# Shaping a nanobody against a fungal nucleoside 2-deoxyribosyltransferase-like protein

The target, a nucleoside 2-deoxyribosyltransferase-like protein from Chaetomiaceae: MVTTVRKPLPTPPKAQVIPAPGRAPTTGKLSVFLAGSITASSAGPDWRLPLIESLRGHQLTLFNPLREDWNASWREDMSFGPFREQVDWEQDMQERADVLVVYFGAMTDAPISLLELGLSARSPTKKIIVVCHNLYPKLGYVEIVSRRLGLDFFKVGNEKDLLWGVQERLLKLLRARLPRRAPPGQQSQQSA

The starting nanobody: QVQLQESGGGLVQAGGSLRLSCAASEHSSSIKATGWFRQAPGKEREFVAAIDLSLGLSYYADSVKGRFTISRDNAKRTQYLQMSSLKPEDTAVYYCAASGLAAITKDTEFWHYWGQGTQVTVSS

The two are predicted to dock like this:
């Protein structure tokens, strides 16, 4: 006779979010650096916020270069410690991450994001996902180079498609890092 | 535990419409996404549409965009798939699904609850 005993549910896995300049050891099954254009405005938060929220229940480590204490008046040169710390952190975490996501937003040049893409693009062990808004001024150049180098490239016209395209790609990569099992509905049908 | 039950399937002529419903047996705040998959004979189960409940966004497979609409009535714990302009290739068993994870994916491994399925047959 099988008794029904209610067990406590295990704690669900949670994404680890590491904002700059945090350097905690990674705990996710897949680590991802979220590079690219900053899209925060009066119309809404930066694209990284809703992406991170949607991924929060997954076994990912997410490196977020945006920080609440960023000051737009900071000197961006060698003489200013907080800026050096930020740049060093971005380089180190992009190197540590399994996956680099680079988003090129509408109507912006994004020169640092182009530099970051170039620094990573020839690494044989780095998975790079390149996303361009349809109105990115250098879209054509980025697309041609991305295809030449075999990078995972796609275009979007809005934030919903950005979130969908990035989520789908990241979860496919995460799935490859998890043990394979039959879908729950298929398992139930097989055992019936 | 959440149990899902589909209804509204049946036989319809090409160009016609059907509305599928999926009712949940109980409310669960742990559900973060709901959706529909389908499986034709001899083929793999494939994604049709879903709602990310945390963002309030709906997503569709390319093959059904513009013809199908997913919606949800939280008060009735019911989700709907409105199918229009149906084609013979839409013939399949349609499964309601739910996930405790918010991000939408076509990979069935990330969907935790499934209905038993309802047959949709589109004749030419």
């Amino acid at each position: 006779m099988v008794t029904t005993v209610r067990k406590p549910l295990p704690t669900p896995p949670k994404a680890q979010v590491i904002p700059a300049p945090g350097r905690a050891p990674t705990t996710g099954k897949l680590s991802v650096f979220l590079a690219g254009s900053i899209t925060a405005s009066s119309a809404g938060p930066d694209w990284r916020l809703p992406l991170i929220e949607s991924l929060r229940g997954h076994q990912l480590t997410l490196f977020n270069p945006l920080r609440e204490d960023w000051n737009a008046s900071w000197r961006e040169d060698m003489s200013f410690g907080p800026f050096r710390e930020q740049v060093d952190w971005e380089q180190d975490m992009q190197e540590r991450a399994d996956v680099l996501v680079v988003y090129f937003g509408a109507m912006t040049d994004a020169p640092i994001s182009l530099l970051e893409l170039g620094l990573s693009a020839r690494s044989p062990t780095k998975k790079i996902i390149v996303v361009c808004h349809n109105l990115y001024p250098k879209l054509g150049y980025v697309e041609i180079v991305s295809r030449r180098l075999g990078l995972d490239f796609f275009k979007v016209g809005n934030e919903k498609d950005l979130l969908w395209g990035v989520q789908e790609r990241l979860l496919k990569l995460l799935r490859a890092r998890l043990p394979r099992r039959a879908p729950p509905g298929q398992q139930s049908q097989q055992s019936a | 535990q959440v149990q899902l039950q589909e209804s509204g399937g049946g036989l319809v002529q090409a160009g016609g419409s059907l509305r599928l419903s999926c009712a949940a047996s109980e409310h669960s705040s742990s559900i973060k996404a709901t959706g529909w998959f389908r499986q034709a004979p001899g083929k793999e189960r494939e994604f049709v549409a879903a709602i990310d409940l945390s963002l309030g966004l709906s997503y569709y497979a390319d093959s059904v965009k513009g013809r199908f609409t997913i919606s949800r009535d939280n008060a009735k714990r019911t989700q709907y798939l409105q199918m229009s302009s149906l084609k013979p290739e839409d013939t399949a068993v349609y499964y309601c699904a739910a996930s405790g994870l918010a991000a939408i994916t076509k990979d069935t491994e990330f969907w935790h609850y499934w209905g038993q399925g309802t047959q949709v047959t589109v004749s030419s």

The site spans helical target residues around P50 and S54 and from K160 to R175, with loop residues such as H58 and R181 alongside. Numbering runs sequentially along each chain, not by an antibody scheme. All structures and binding outcomes here are computed, not measured. Each candidate modifies the working design, the best one so far.

## CDR2 and the target helices

Should I expect Y59→I to boost binding, given that this CDR2 tyrosine rests against target K160 and W164? No, expect a decline. No reliable pose emerges; isoleucine may lack the ring's reach and flat surface.

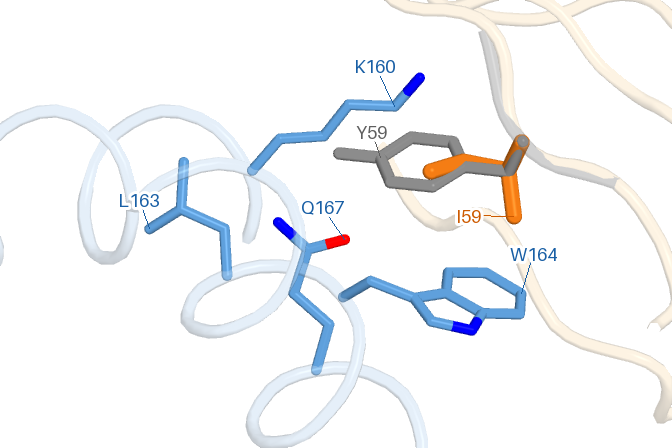
Y59→I laid onto the earlier pose near target K160, L163, W164 and Q167, with the old side chain gray, the new one orange and target residues blue. These views use one predicted model apiece and draw its polar contacts as dashes; the text counts only contacts that most of the models share.

Is D52→N, at a CDR2 aspartate that grazes target S54, an upgrade? No, it is a predicted downgrade. The binder's placement becomes uncertain, and so faint a contact does not explain why.

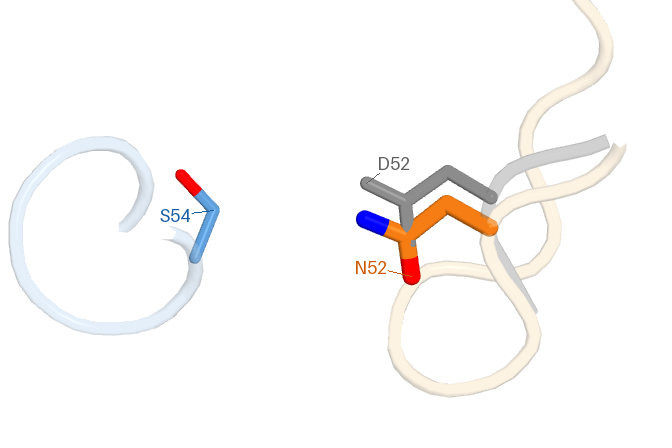
D52→N beside target S54.

## CDR3 and its CDR2 neighbors

Is a candidate with S58→D, K106→R and F110→E expected to keep, gain or lose binding? In CDR2, S58 has a backbone hydrogen bond to target K160; in CDR3, K106 meets target W164 and E168, and F110 lies against target H58, R175 and L178. It is likely to keep it, and the working design stays unchanged. In a shifted pose, D58 and R106 add salt bridges to K160 and E168 respectively, while E110 only skims H58 and R175. The charge pairs may offset the lost aromatic packing.

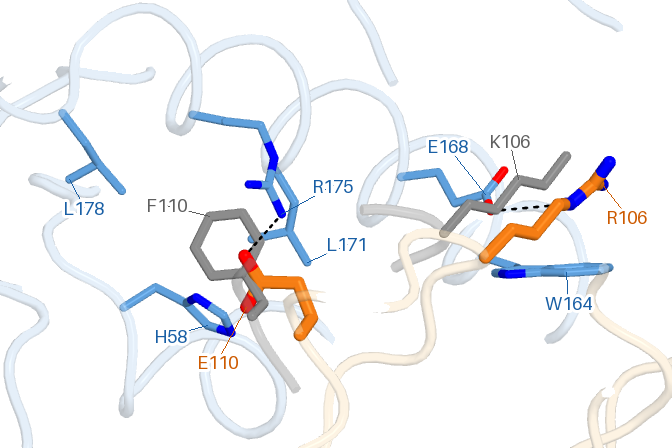
F110→E and K106→R with target H58, W164, E168 and R175.

Is the nanobody predicted to bind better with S58→G, L101→E and E109→A? Besides S58's bond to K160, this involves CDR3's L101, against target G57 and H58, and E109, salt-bridged to target R175 and R181. No, predicted binding is worse. There is no dependable pose; alanine cannot keep those bridges, though any of the substitutions could contribute.

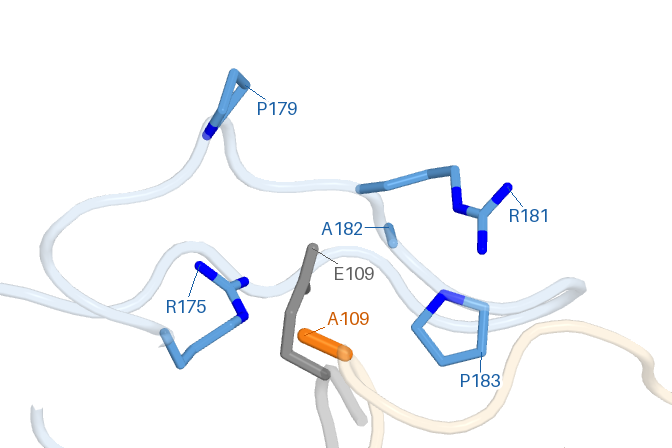
E109→A near target R175 and R181.

Should I expect a boost from Y59→W, L101→I and T105→S, where Y59 touches target K160 and W164, L101 touches G57 and H58, and CDR3's T105 touches L171? No, expect a decline. The pose is unresolved. Each substitution is conservative but changes shape, which may spoil the fit.

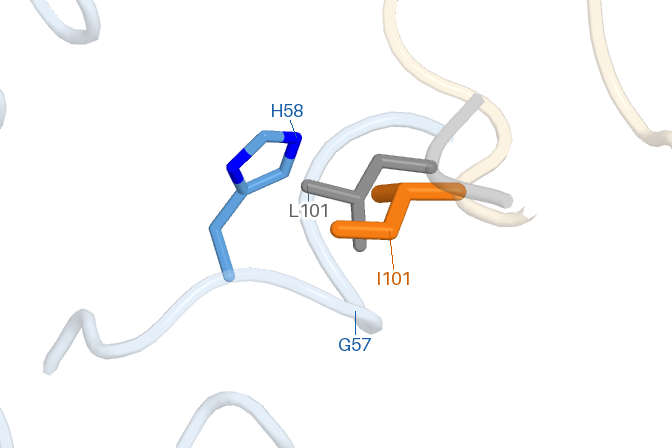
L101→I laid onto the earlier pose beside target G57 and H58.

Is L101→G alone, removing the side chain that meets target G57 and H58, an upgrade? No, it is a modelled downgrade. No convincing pose is found, perhaps because packing is lost or the loop loosens.

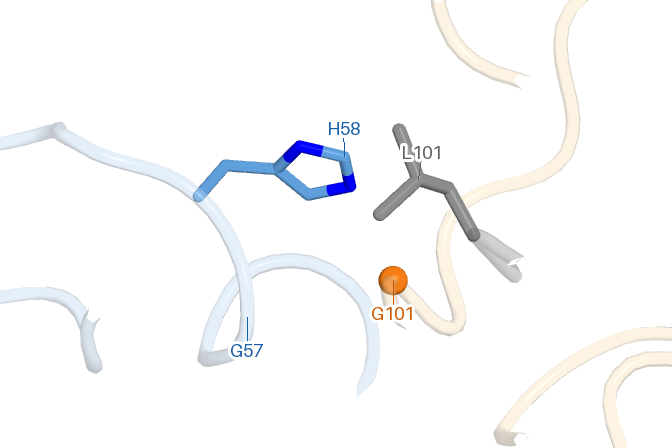
L101→G beside target G57 and H58.

Is predicted binding kept, gained or lost with L55→I and F110→M, when CDR2's L55 leans on target P50 and F110 on H58, R175 and L178? A loss is likely. The complex cannot be placed with confidence. Both positions remain hydrophobic, so shape probably matters at one or both.

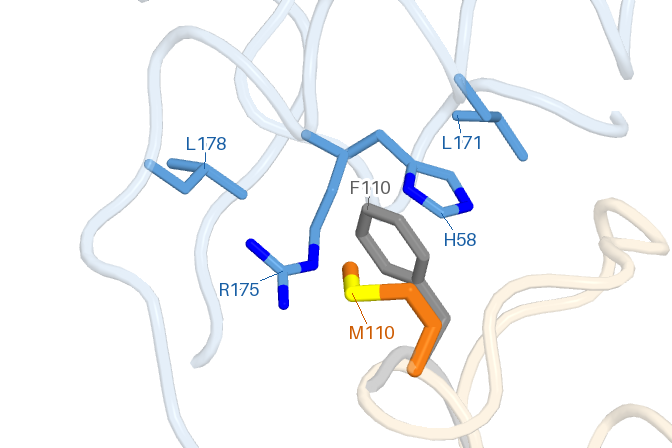
F110→M laid onto the earlier pose among target H58, L171, R175 and L178.

Is the nanobody expected to bind better with S58→D, L101→G and H112→D? S58 bonds to target K160, L101 meets G57 and H58, and CDR3's H112 has no lasting contact. Yes, predicted binding is better, and this becomes the working design. The pose shifts: D58 adds a salt bridge to K160, D112 forms one with target R181, and G101 only brushes its neighbors. Binder D52 and T105 gain hydrogen bonds to target S54 and E168 respectively. Since L101→G fares worse alone, the acids facing basic residues are the likely help, though neither is tested alone.

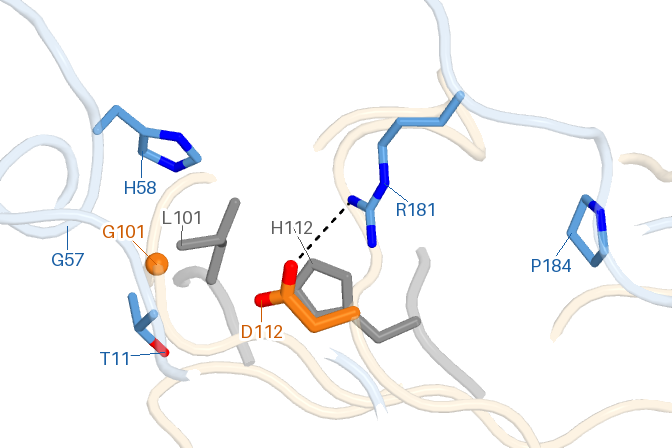
L101→G and H112→D with target G57, H58 and R181.

## Around target P50, H58 and R181

Should I expect L55→I and D112→G to boost binding, with L55 against target P50 and D112 paired with R181? No, expect a steep decline. No trustworthy pose remains. Glycine cannot make the salt bridge, but L55→I, also present in an earlier losing candidate, may share the blame.

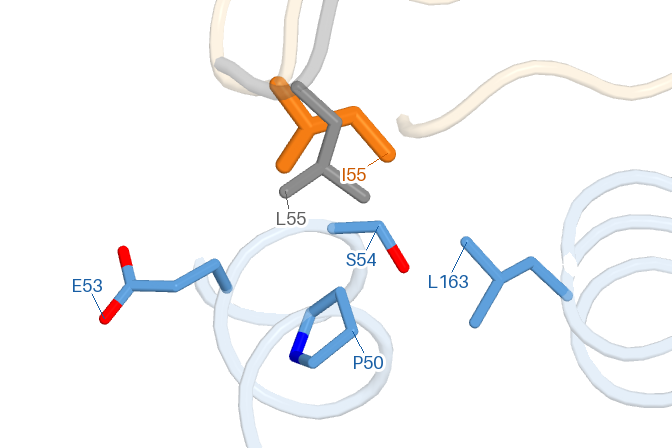
L55→I near target P50, E53, S54 and L163.

Is L57→I with F110→E an upgrade, where CDR2's L57 lies along target K160 and F110 now nestles among H58, L171, L174, R175 and L178? No, it is a large predicted downgrade. With the pose uncertain, this candidate cannot separate the two effects.

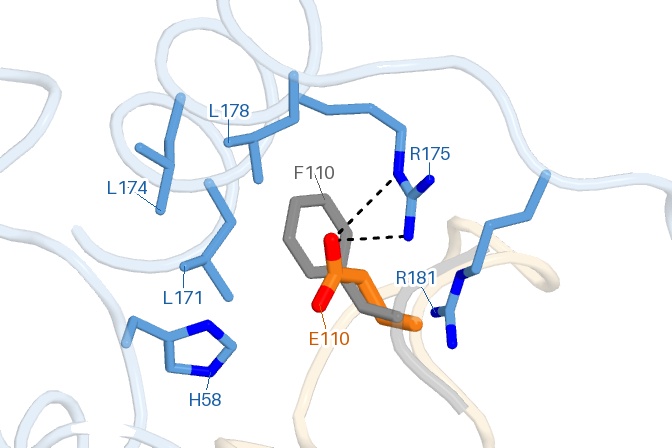
F110→E among target H58, L171, L174, R175 and L178.

Is F110→E alone, replacing the ring in that same pocket, expected to keep, gain or lose binding? It is likely to lose a great deal. Again no firm pose emerges. A charged carboxylate probably suits the leucine-lined pocket poorly, a cost that S58→D and K106→R may mask in the earlier combination.

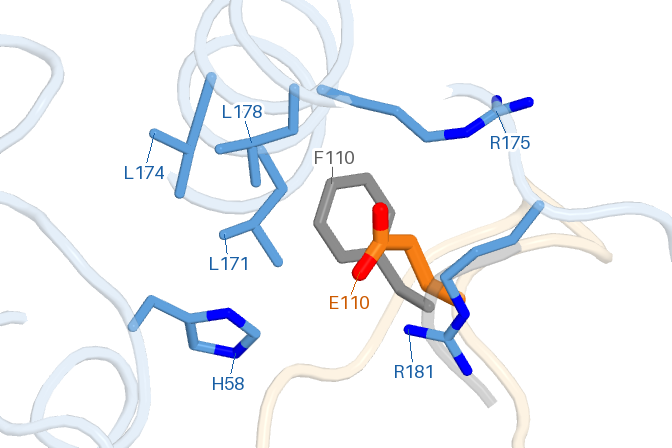
F110→E alone, with target H58, L171, L174, R175 and L178.

## CDR3 along the helices

Is the nanobody predicted to bind better with A103→T? This CDR3 alanine sits against target S54 and Q167, hydrogen-bonding backbone to backbone with S54. No, computed binding is far worse. The pose is undetermined; a branched side chain may push the backbones apart.

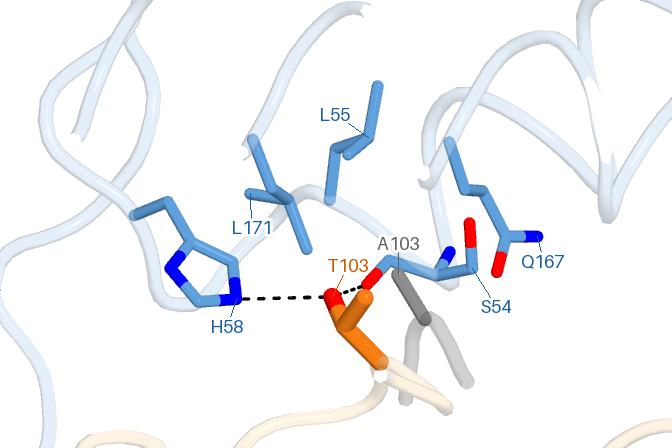
A103→T near target S54, Q167 and L171.

Should I expect a boost from K106→R alone, where lysine rests on target W164 and has a backbone hydrogen bond to E168? Yes, a boost is likely, and the substitution is carried forward. Arginine keeps those contacts and adds packing and a salt bridge with E168, plausibly through its longer reach and broad charged tip. Binder A103 also gains contact with target L171, while T105 gives up its bond to E168.

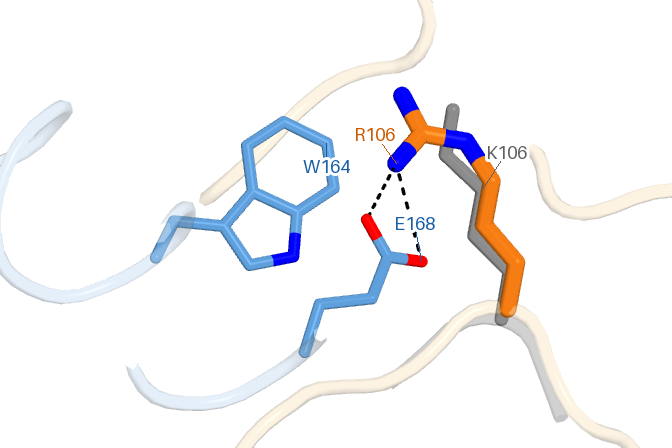
K106→R with target W164 and E168.

## From the rim to the center

Is S54→V with G100→L an upgrade? The binder's S54, in CDR2, grazes target E53 and S54, while CDR3's G100 grazes target P12 and G57. Yes, it is a predicted upgrade, and both join the working design. L100 settles against P12, whereas V54 hardly reaches E53. The hydrophobic contact with proline is the likelier cause, though it is not isolated.

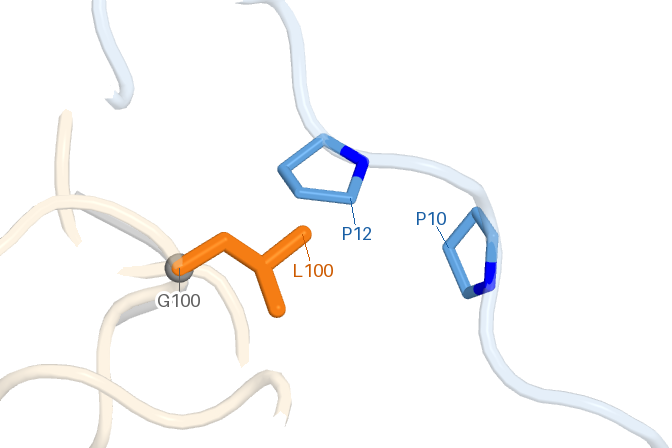
G100→L beside target P10 and P12.

Is modelled binding kept, gained or lost with T34→V and F110→E, when CDR1's T34 has no stable contact and F110 touches target H58, L171, R175 and L178? A loss is likely. V34 still makes no steady contact, E110 forms a salt bridge with R175, and binder L100 loses its packing on P12. The bridge apparently cannot replace the ring's packing.

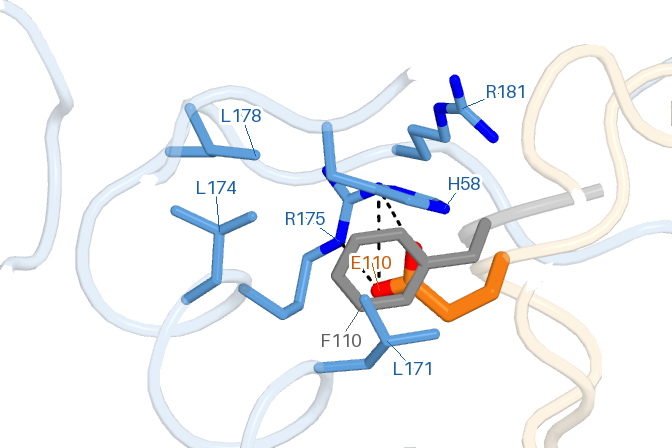
F110→E with target H58, L171, R175 and L178.

Is the nanobody expected to bind better with Y59→D, L100→I and T105→L, where Y59 meets target K160 and W164, L100 meets P12, and T105 meets L171? No, modelled binding is far worse. No clear pose results. Losing the tyrosine ring is a plausible cause, as with Y59→I, but the other substitutions may also hurt.

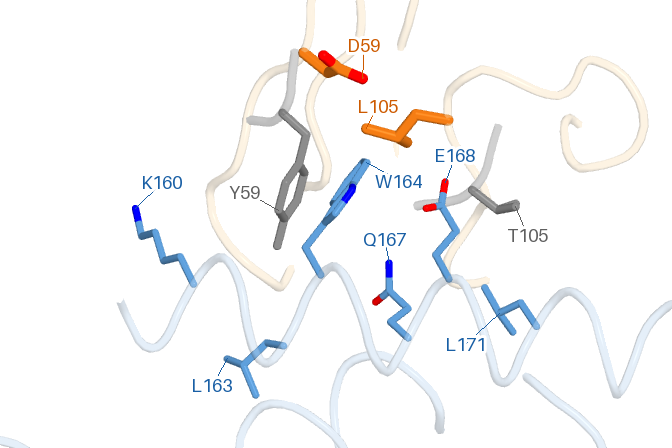
Y59→D and T105→L near target K160, W164, E168 and L171.

## The whole interface

The best design carries S54→V, S58→D, G100→L, L101→G, K106→R and H112→D: QVQLQESGGGLVQAGGSLRLSCAASEHSSSIKATGWFRQAPGKEREFVAAIDLVLGLDYYADSVKGRFTISRDNAKRTQYLQMSSLKPEDTAVYYCAASLGAAITRDTEFWDYWGQGTQVTVSS

It is predicted to bind far better than the start, with moderate confidence in the modelled interface.

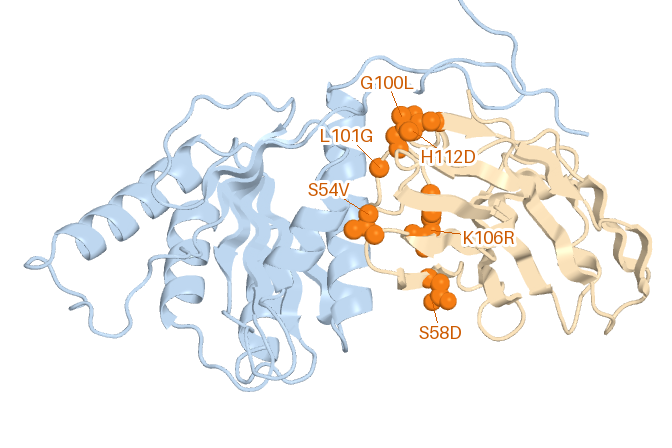
The final complex, with the target pale blue, the binder pale orange and side chains that differ from the start as orange spheres.

What does this target want from a binder? The predictions favor aromatic packing: Y59 against target K160 and W164, and F110 among H58, L171, R175 and L178. Binder F47 and I104 also cover W164, though neither is varied. The predictions also favor matched charges, with D58 facing target K160, R106 facing E168, E109 facing R175 and R180, and D112 facing R181. Position 103 appears to need a small side chain where the backbones meet, and leucine at 100 seems to suit target P12.

They argue against glutamate at 110, threonine at 103, asparagine at 52 and replacing Y59. Glycine at 101 is favored only in combination, arriving with D58 and D112. Even leucine-to-isoleucine substitutions deserve caution: every candidate containing one is predicted to bind worse, although none tests it alone.